# Minibinder design against an ArsR/SmtB family transcription factor

The target is a metalloregulator ArsR/SmtB family transcription factor.

Target sequence: MAAKQKSFNMERFFQALGDNTRLRLLNLMGDQELCVCYFVEILGQSQPKISRHLAYLRNAGIVTARRDGKWMHYRIVMPPNEGAAQVLQQMLQWFKEEKTMQADRAKLTKACCMPEKFGTLQGVPLPTPVNSFPILASR

Starting binder: EEEEDFPDISYEAIFFAIFEALEEMKENGKEDFKELAKEAKEEFGISSKVLLKVVRVMYKIFKRDLEEEDDEEAREAIKLLKALIKVLENQ

Predicted starting complex, target first:
Amino acid sequence: MAAKQKSFNMERFFQALGDNTRLRLLNLMGDQELCVCYFVEILGQSQPKISRHLAYLRNAGIVTARRDGKWMHYRIVMPPNEGAAQVLQQMLQWFKEEKTMQADRAKLTKACCMPEKFGTLQGVPLPTPVNSFPILASR
Amino acid sequence: EEEEDFPDISYEAIFFAIFEALEEMKENGKEDFKELAKEAKEEFGISSKVLLKVVRVMYKIFKRDLEEEDDEEAREAIKLLKALIKVLENQ
Repeated sequence: MAAKQKSFNMERFFQALGDNTRLRLLNLMGDQELCVCYFVEILGQSQPKISRHLAYLRNAGIVTARRDGKWMHYRIVMPPNEGAAQVLQQMLQWFKEEKTMQADRAKLTKACCMPEKFGTLQGVPLPTPVNSFPILASR
Repeated sequence: EEEEDFPDISYEAIFFAIFEALEEMKENGKEDFKELAKEAKEEFGISSKVLLKVVRVMYKIFKRDLEEEDDEEAREAIKLLKALIKVLENQ
């Protein structure tokens, strides 16, 4: 499906944040773009289930997908609404202090450094840094 | 046997695209599964037969997981996938 331009919907934005799995996905993405394989490995959920949550986040304007051959990569994008972007940015800062979110990021670091210990991650592209929240002028 | 060549594509891309379209349909309140199937076939360059096979695998895996995690979002997704399968079976 080609991406379609959508108007921002505040209710859908907050509904997307109201799910523990989706919050964990956002925490893992943070300031980097990830192949779906990392989400499967770290969260221990099936690929279709994770794909549904990522699609939900895409439809809410929080995430974008990039196809690279047979790999799908996901990253956070700044919502077109400035208030929503600030909420999301502050939420991610909050997650840096939460122990369960820190544990997920620690697993990601380990998987990136020792992929041979994770059978599902061999040959998977490494995460790449992104800037999902460029400085917006408080215009 | 009428076996079709499968393109070398990521089935994850199809899974994501299907769920994205299903979420959009739910949001818009217009359930046009024929249009969804048409768009998916065009985007991935695949036949109705190949798309049906992929969606059936997707449905089986998702339904199995539902037995361990049953919530309203998951139940609705299952209903929409089933409806899509039904439309594809008639093409």

Every structure and every effect on binding described here comes from computation, not experiment.

## Step 1: E27D/E73D

E27D/E73D gives predicted affinity on a par with the starting binder, which remains the parent sequence. In the binder's first helix, D27 keeps the salt bridges to target K6 and R12 but loses a hydrogen bond to N59. In the fourth helix, D73 gives up salt bridges to target R22 and R52, suggesting that these are dispensable.

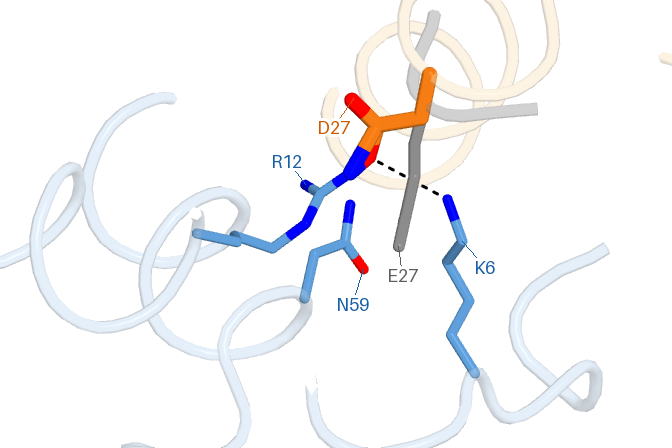
E27D near target K6, R12 and N59, with the old side chain gray, the new one orange and target residues blue. Only one of the repeated predictions is pictured each time, with dashes for its possible hydrogen bonds; the text follows the consensus of the predictions, so the two can differ.

## Step 2: F16M/A40P

According to the model, F16M/A40P decreases binding. Binder F16, in the first helix, nestles against target L54, A55, R58, A65, M72 and Y74, and the slimmer methionine loses A65 and M72. Proline at 40 may also strain the binder's second helix, so either replacement could be responsible.

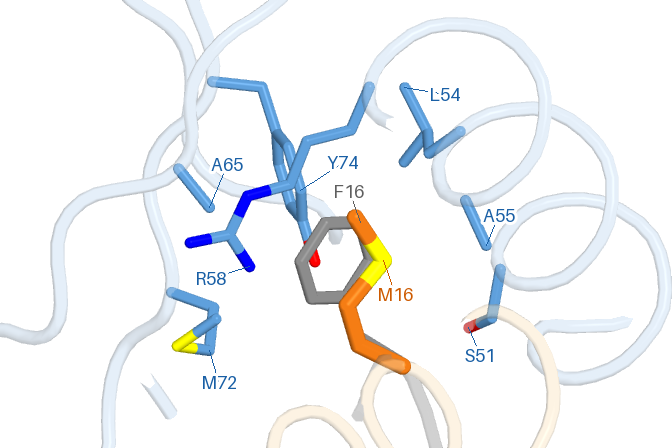
F16M among target L54, A55, R58, A65, M72 and Y74.

## Step 3: N28E/A74G

N28E/A74G is predicted to enhance affinity, and it becomes the parent sequence. Binder position 28, in the first helix, has no lasting target contact before or after, while position 74, in the fourth, only grazes target R52 as either alanine or glycine. The contacts do not explain the gain.

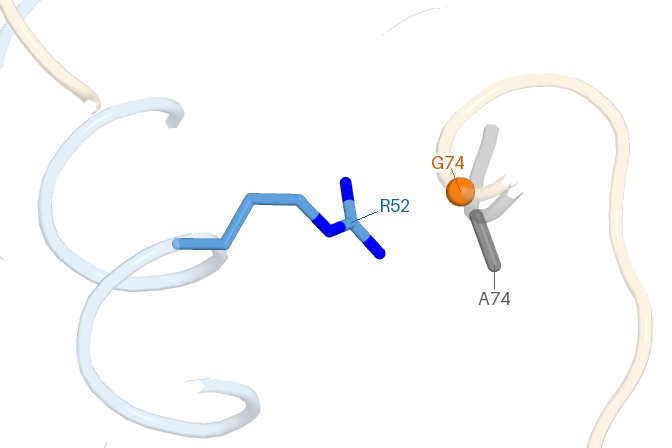
A74G beside target R52.

## Step 4: E3F/E24D

For E3F/E24D, the computed verdict is neutral for binding, and neither replacement is kept. Binder position 3, in the N-terminal loop, stays clear of the target. In the first helix, E24 rests against target A3, whereas D24 hydrogen-bonds to N59, apparently an even trade.

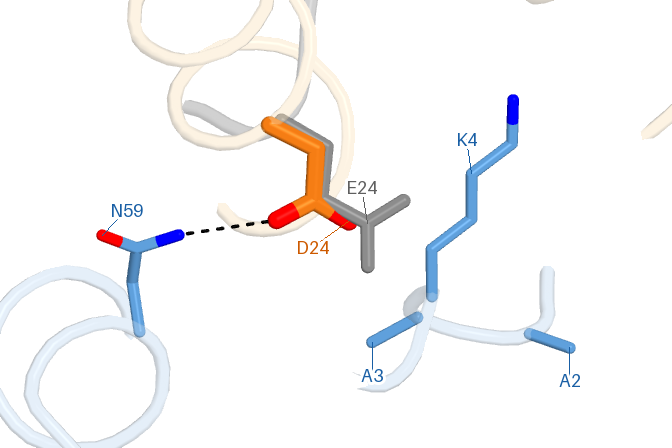
E24D with target A3, K4 and N59.

## Step 5: E23Q/E73Q

With E23Q/E73Q, the complex is expected to form far less readily, and the model cannot place the binder reliably. In the parent sequence, first-helix E23 and fourth-helix E73 both lie against target Y56, and E73 pairs with R22 and R52. Since D73 is tolerated without those bridges, the problem may be the loss of negative charge near a basic surface, or the change at 23.

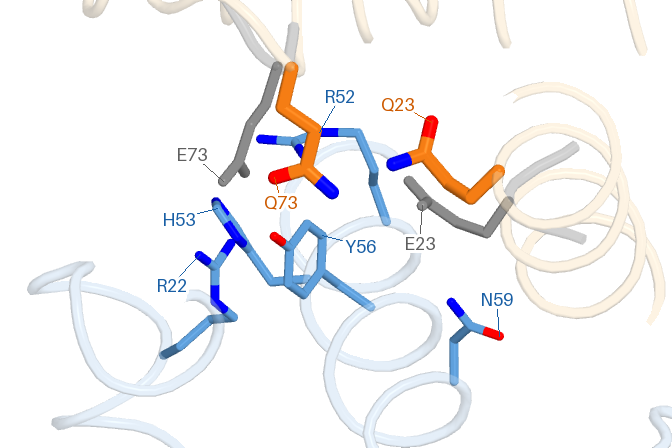
E23Q/E73Q laid onto the earlier design's pose, near target R22, R52, Y56 and N59.

## Step 6: A13F/F19D

A13F/F19D leaves the design a much weaker predicted binder, with no dependable docking geometry. Both positions are in the binder's first helix, where A13 sits against target R67 and M72, and F19 covers P48, S51 and R52. A ring at 13 may be too bulky, while aspartate at 19 would replace a broad nonpolar surface with a small charged group.

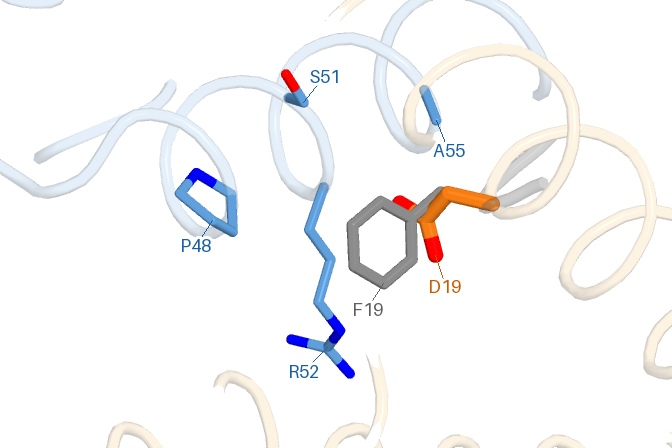
F19D by target P48, S51, R52 and A55.

## Step 7: F19Q/F62I

F19Q/F62I brings a predicted loss of affinity. Binder Q19 still lies along target S51 and R52 and adds hydrogen bonds to the backbone of P48 and R52. In the binder's third helix, F62 spans target P48, K49 and R52, but I62 reaches only P48. The new hydrogen bonds seem a poor exchange for the two rings.

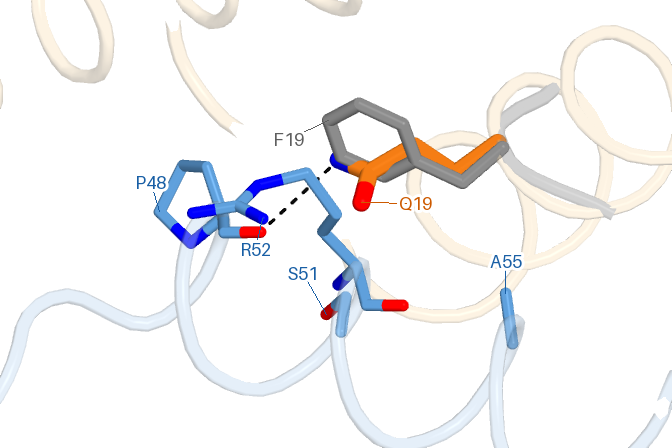
F19Q alongside target P48, S51 and R52.

## Step 8: E3P/E23L

In the model, E3P/E23L sharply decreases binding. Binder position 3 remains away from the target, and L23 keeps the contact with target Y56 while adding N59. The contacts offer no clear cause, although step 5 also removes the charge at 23 and also fares badly.

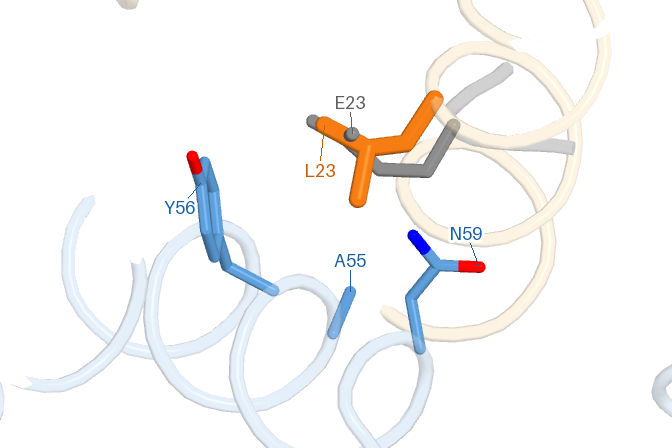
E23L next to target A55, Y56 and N59.

## Step 9: E1D/E43M

E1D/E43M is computed to be affinity-neutral, so the parent sequence stands. The binder's first residue does not engage the target in either form. In the second helix, M43 still touches target M1 but cannot make the glutamate's hydrogen bond to its backbone, which therefore appears to matter little.

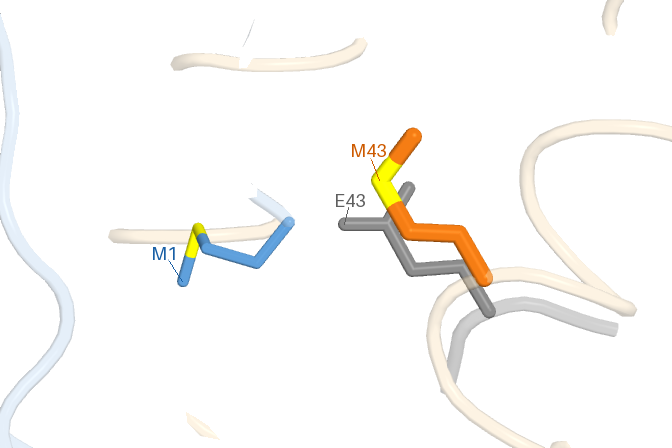
E43M against target M1.

## Step 10: A13Q/D65K

The predicted verdict on A13Q/D65K is strongly destabilizing for binding, and the binder's placement becomes uncertain. Glutamine needs more room than binder A13 occupies beside target R67 and M72. Lysine replaces third-helix D65, which hydrogen-bonds to target S46, and brings positive charge toward a basic region. Either could disrupt the fit.

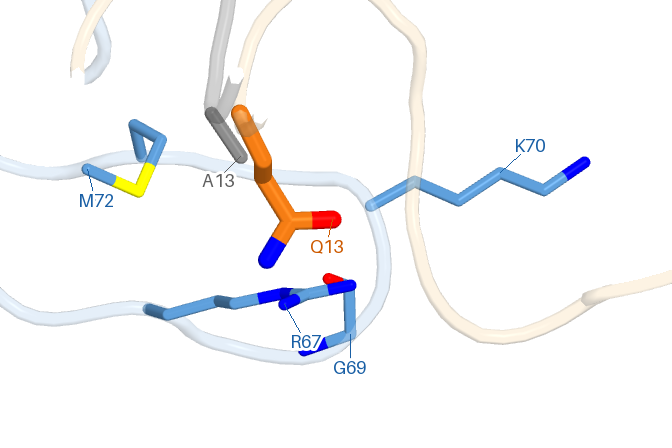
A13Q laid onto the earlier design's pose, near target R67, K70 and M72.

## Step 11: E1S/E27S

With E1S/E27S, the modelled complex forms less readily. Binder position 1 again makes no contact, while S27 trades salt bridges with target K6 and R12 for a hydrogen bond to K6. Binder E12 also loses its hydrogen bonds to target Q47 and S51. Given that aspartate is tolerated at 27, negative charge may be what counts there.

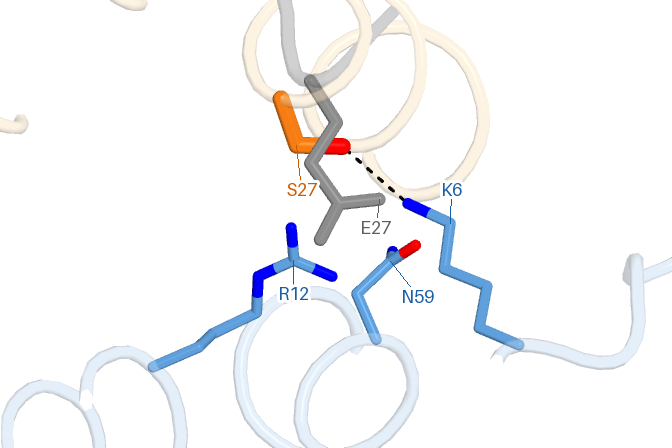
E27S near target K6, R12 and N59.

## Step 12: E3D/F16A

E3D/F16A is expected to make a weaker binder. Position 3 of the binder stays out of the interface, but A16 only skims target A55, M72 and Y74, leaving the ring's site largely empty. Binder E12 loses its hydrogen bonds to target Q47, S51 and Y74 too. Together with step 2, this suggests that the site needs a large hydrophobic group.

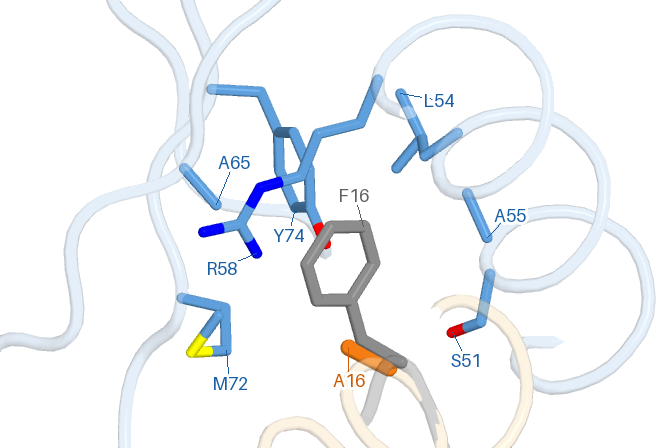
F16A amid target L54, A55, R58, M72 and Y74.

## Step 13: E12Y/F19Y

E12Y/F19Y produces a large loss of predicted affinity. In the binder's first helix, Y12 still touches target V36 and Q47 but loses M72 and the glutamate's hydrogen bonds, while Y19 keeps the phenylalanine's contacts. Nearby, binder S10 loses its hydrogen bond to the backbone of target K70. A bulky ring at 12 may unseat this end of the helix, though the new hydroxyl at 19 could also contribute.

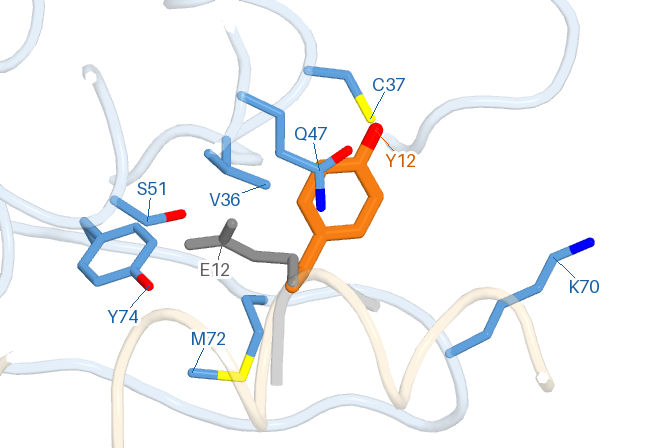
E12Y with target V36, Q47, S51, M72 and Y74.

## Step 14: E12Q/E69D

According to the model, E12Q/E69D leaves binding about the same, and it is not carried forward. Binder Q12 swaps hydrogen bonds with target Q47, S51 and Y74 for one to the backbone of M72, and lies against V36, W71 and M72. In a binder loop, D69 preserves the salt bridge to target K49. Position 12 evidently has more than one workable polar arrangement.

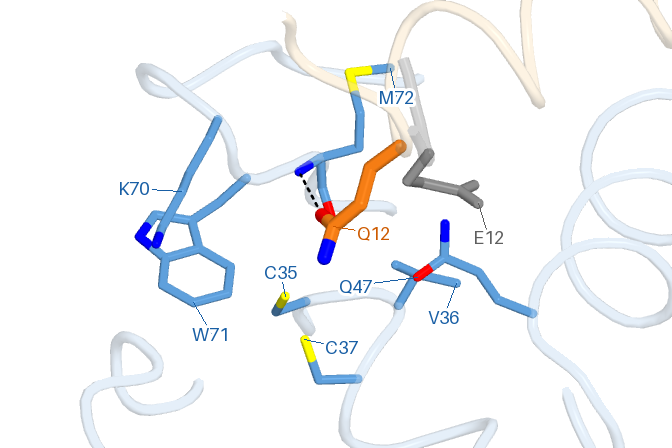
E12Q near target V36, Q47, W71 and M72.

## Step 15: A13S/E43W

A13S/E43W is predicted to reduce affinity greatly. Binder S13 only brushes target R67 and M72, where alanine sits snugly. W43 touches target M1 without the backbone hydrogen bond, and binder L36 and E39 lose contact with M1. Methionine also lacks that bond and is tolerated, so tryptophan's bulk or serine's polarity is the likelier cause.

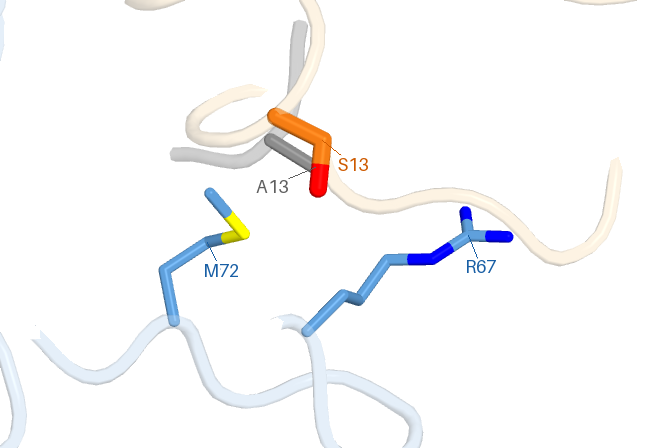
A13S beside target R67 and M72.

## Step 16: E2F/E12Q

The computed verdict on E2F/E12Q is stabilizing for binding, and it becomes the parent sequence. Binder Q12 again meets target V36, W71 and M72 and hydrogen-bonds to the M72 backbone. Position 2, in the binder's N-terminal loop, has no lasting target contact as either residue. Because E12Q is neutral when paired with E69D, the contacts alone cannot account for the gain, and neither replacement can take sole credit.

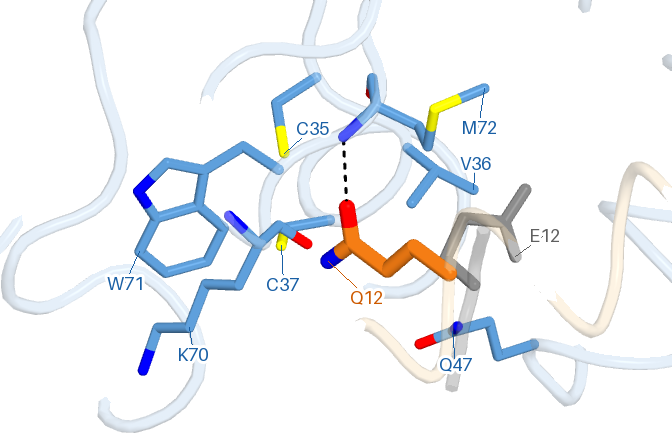
E12Q with target V36, Q47, W71 and M72.

## Step 17: E27A/M58F

With E27A/M58F, the complex is predicted to form much less readily. Binder A27 loses the salt bridge to target R12 and scarcely reaches that residue. In the binder's third helix, F58 presses against target P48, which methionine only grazes. The result fits a preference for an acid at 27, although the added ring may also crowd its neighbors.

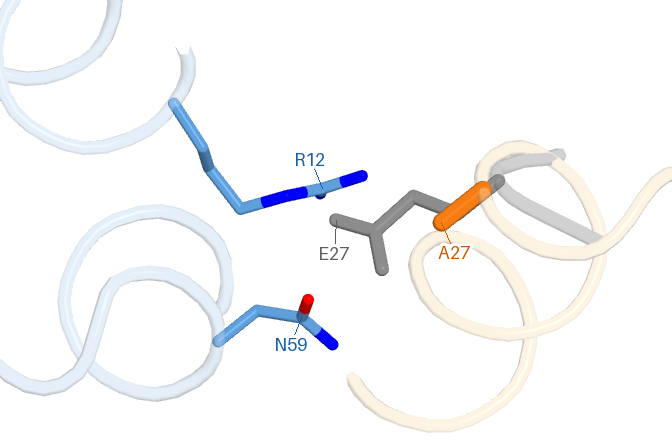
E27A near target R12 and N59.

## Step 18: I18E/A77L

I18E/A77L leaves a far weaker binder in the model, with no trustworthy bound arrangement. In the parent sequence, first-helix I18 has no lasting target contact and fourth-helix A77 only skims target R52. A new charge at 18 or extra bulk at 77 may disturb the binder's own core.

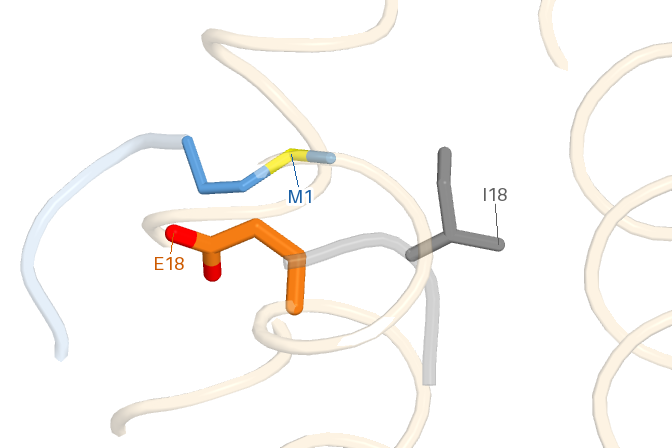
I18E laid onto the earlier design's pose, with target M1.

## The final design

The best design overall comes from step 16 and carries E2F/E12Q/N28E/A74G. Its predicted binding is better than that of the starting binder, and its interface is modelled with confidence.

Final binder: EFEEDFPDISYQAIFFAIFEALEEMKEEGKEDFKELAKEAKEEFGISSKVLLKVVRVMYKIFKRDLEEEDDEEGREAIKLLKALIKVLENQ

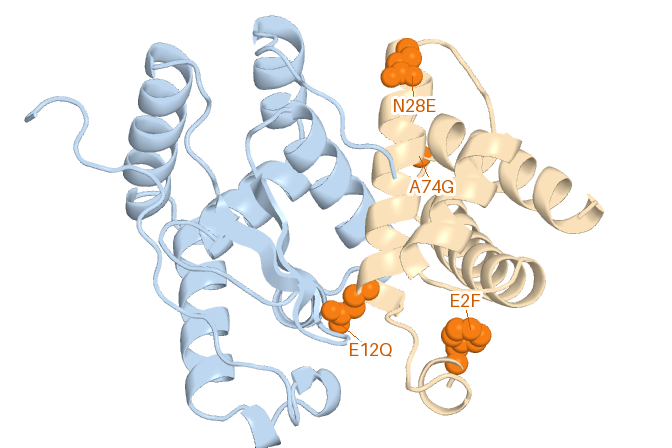
The final complex, with the target pale blue, the binder pale orange and side chains that differ from the start as orange spheres.

## What this target wants

Replacements come in pairs throughout, so preferences at individual positions are inferences. The predictions favor an interface built around the binder's first helix, with F16 filling the site formed by target L54, A55, R58, A65, M72 and Y74. Binder F19 and third-helix F62 add aromatic cover around target P48 and R52. They also favor a small, nonpolar alanine at binder position 13, against target R67 and M72, and glutamine or glutamate at 12.

Around these contacts, the predictions favor acidic side chains facing a basic target. Binder position 27 takes glutamate or aspartate opposite target R12, and 69 takes either opposite K49. Keeping binder E23, D65 and an acid at 73 also looks prudent.

The changes to avoid, according to the model, are shrinking the aromatic anchors, making position 13 larger or more polar, putting a bulky ring at 12 or 43, and removing the negative charge at 23 or 27. Residues with little or no target contact deserve care as well, since they feature in both predicted gains and in some of the largest losses.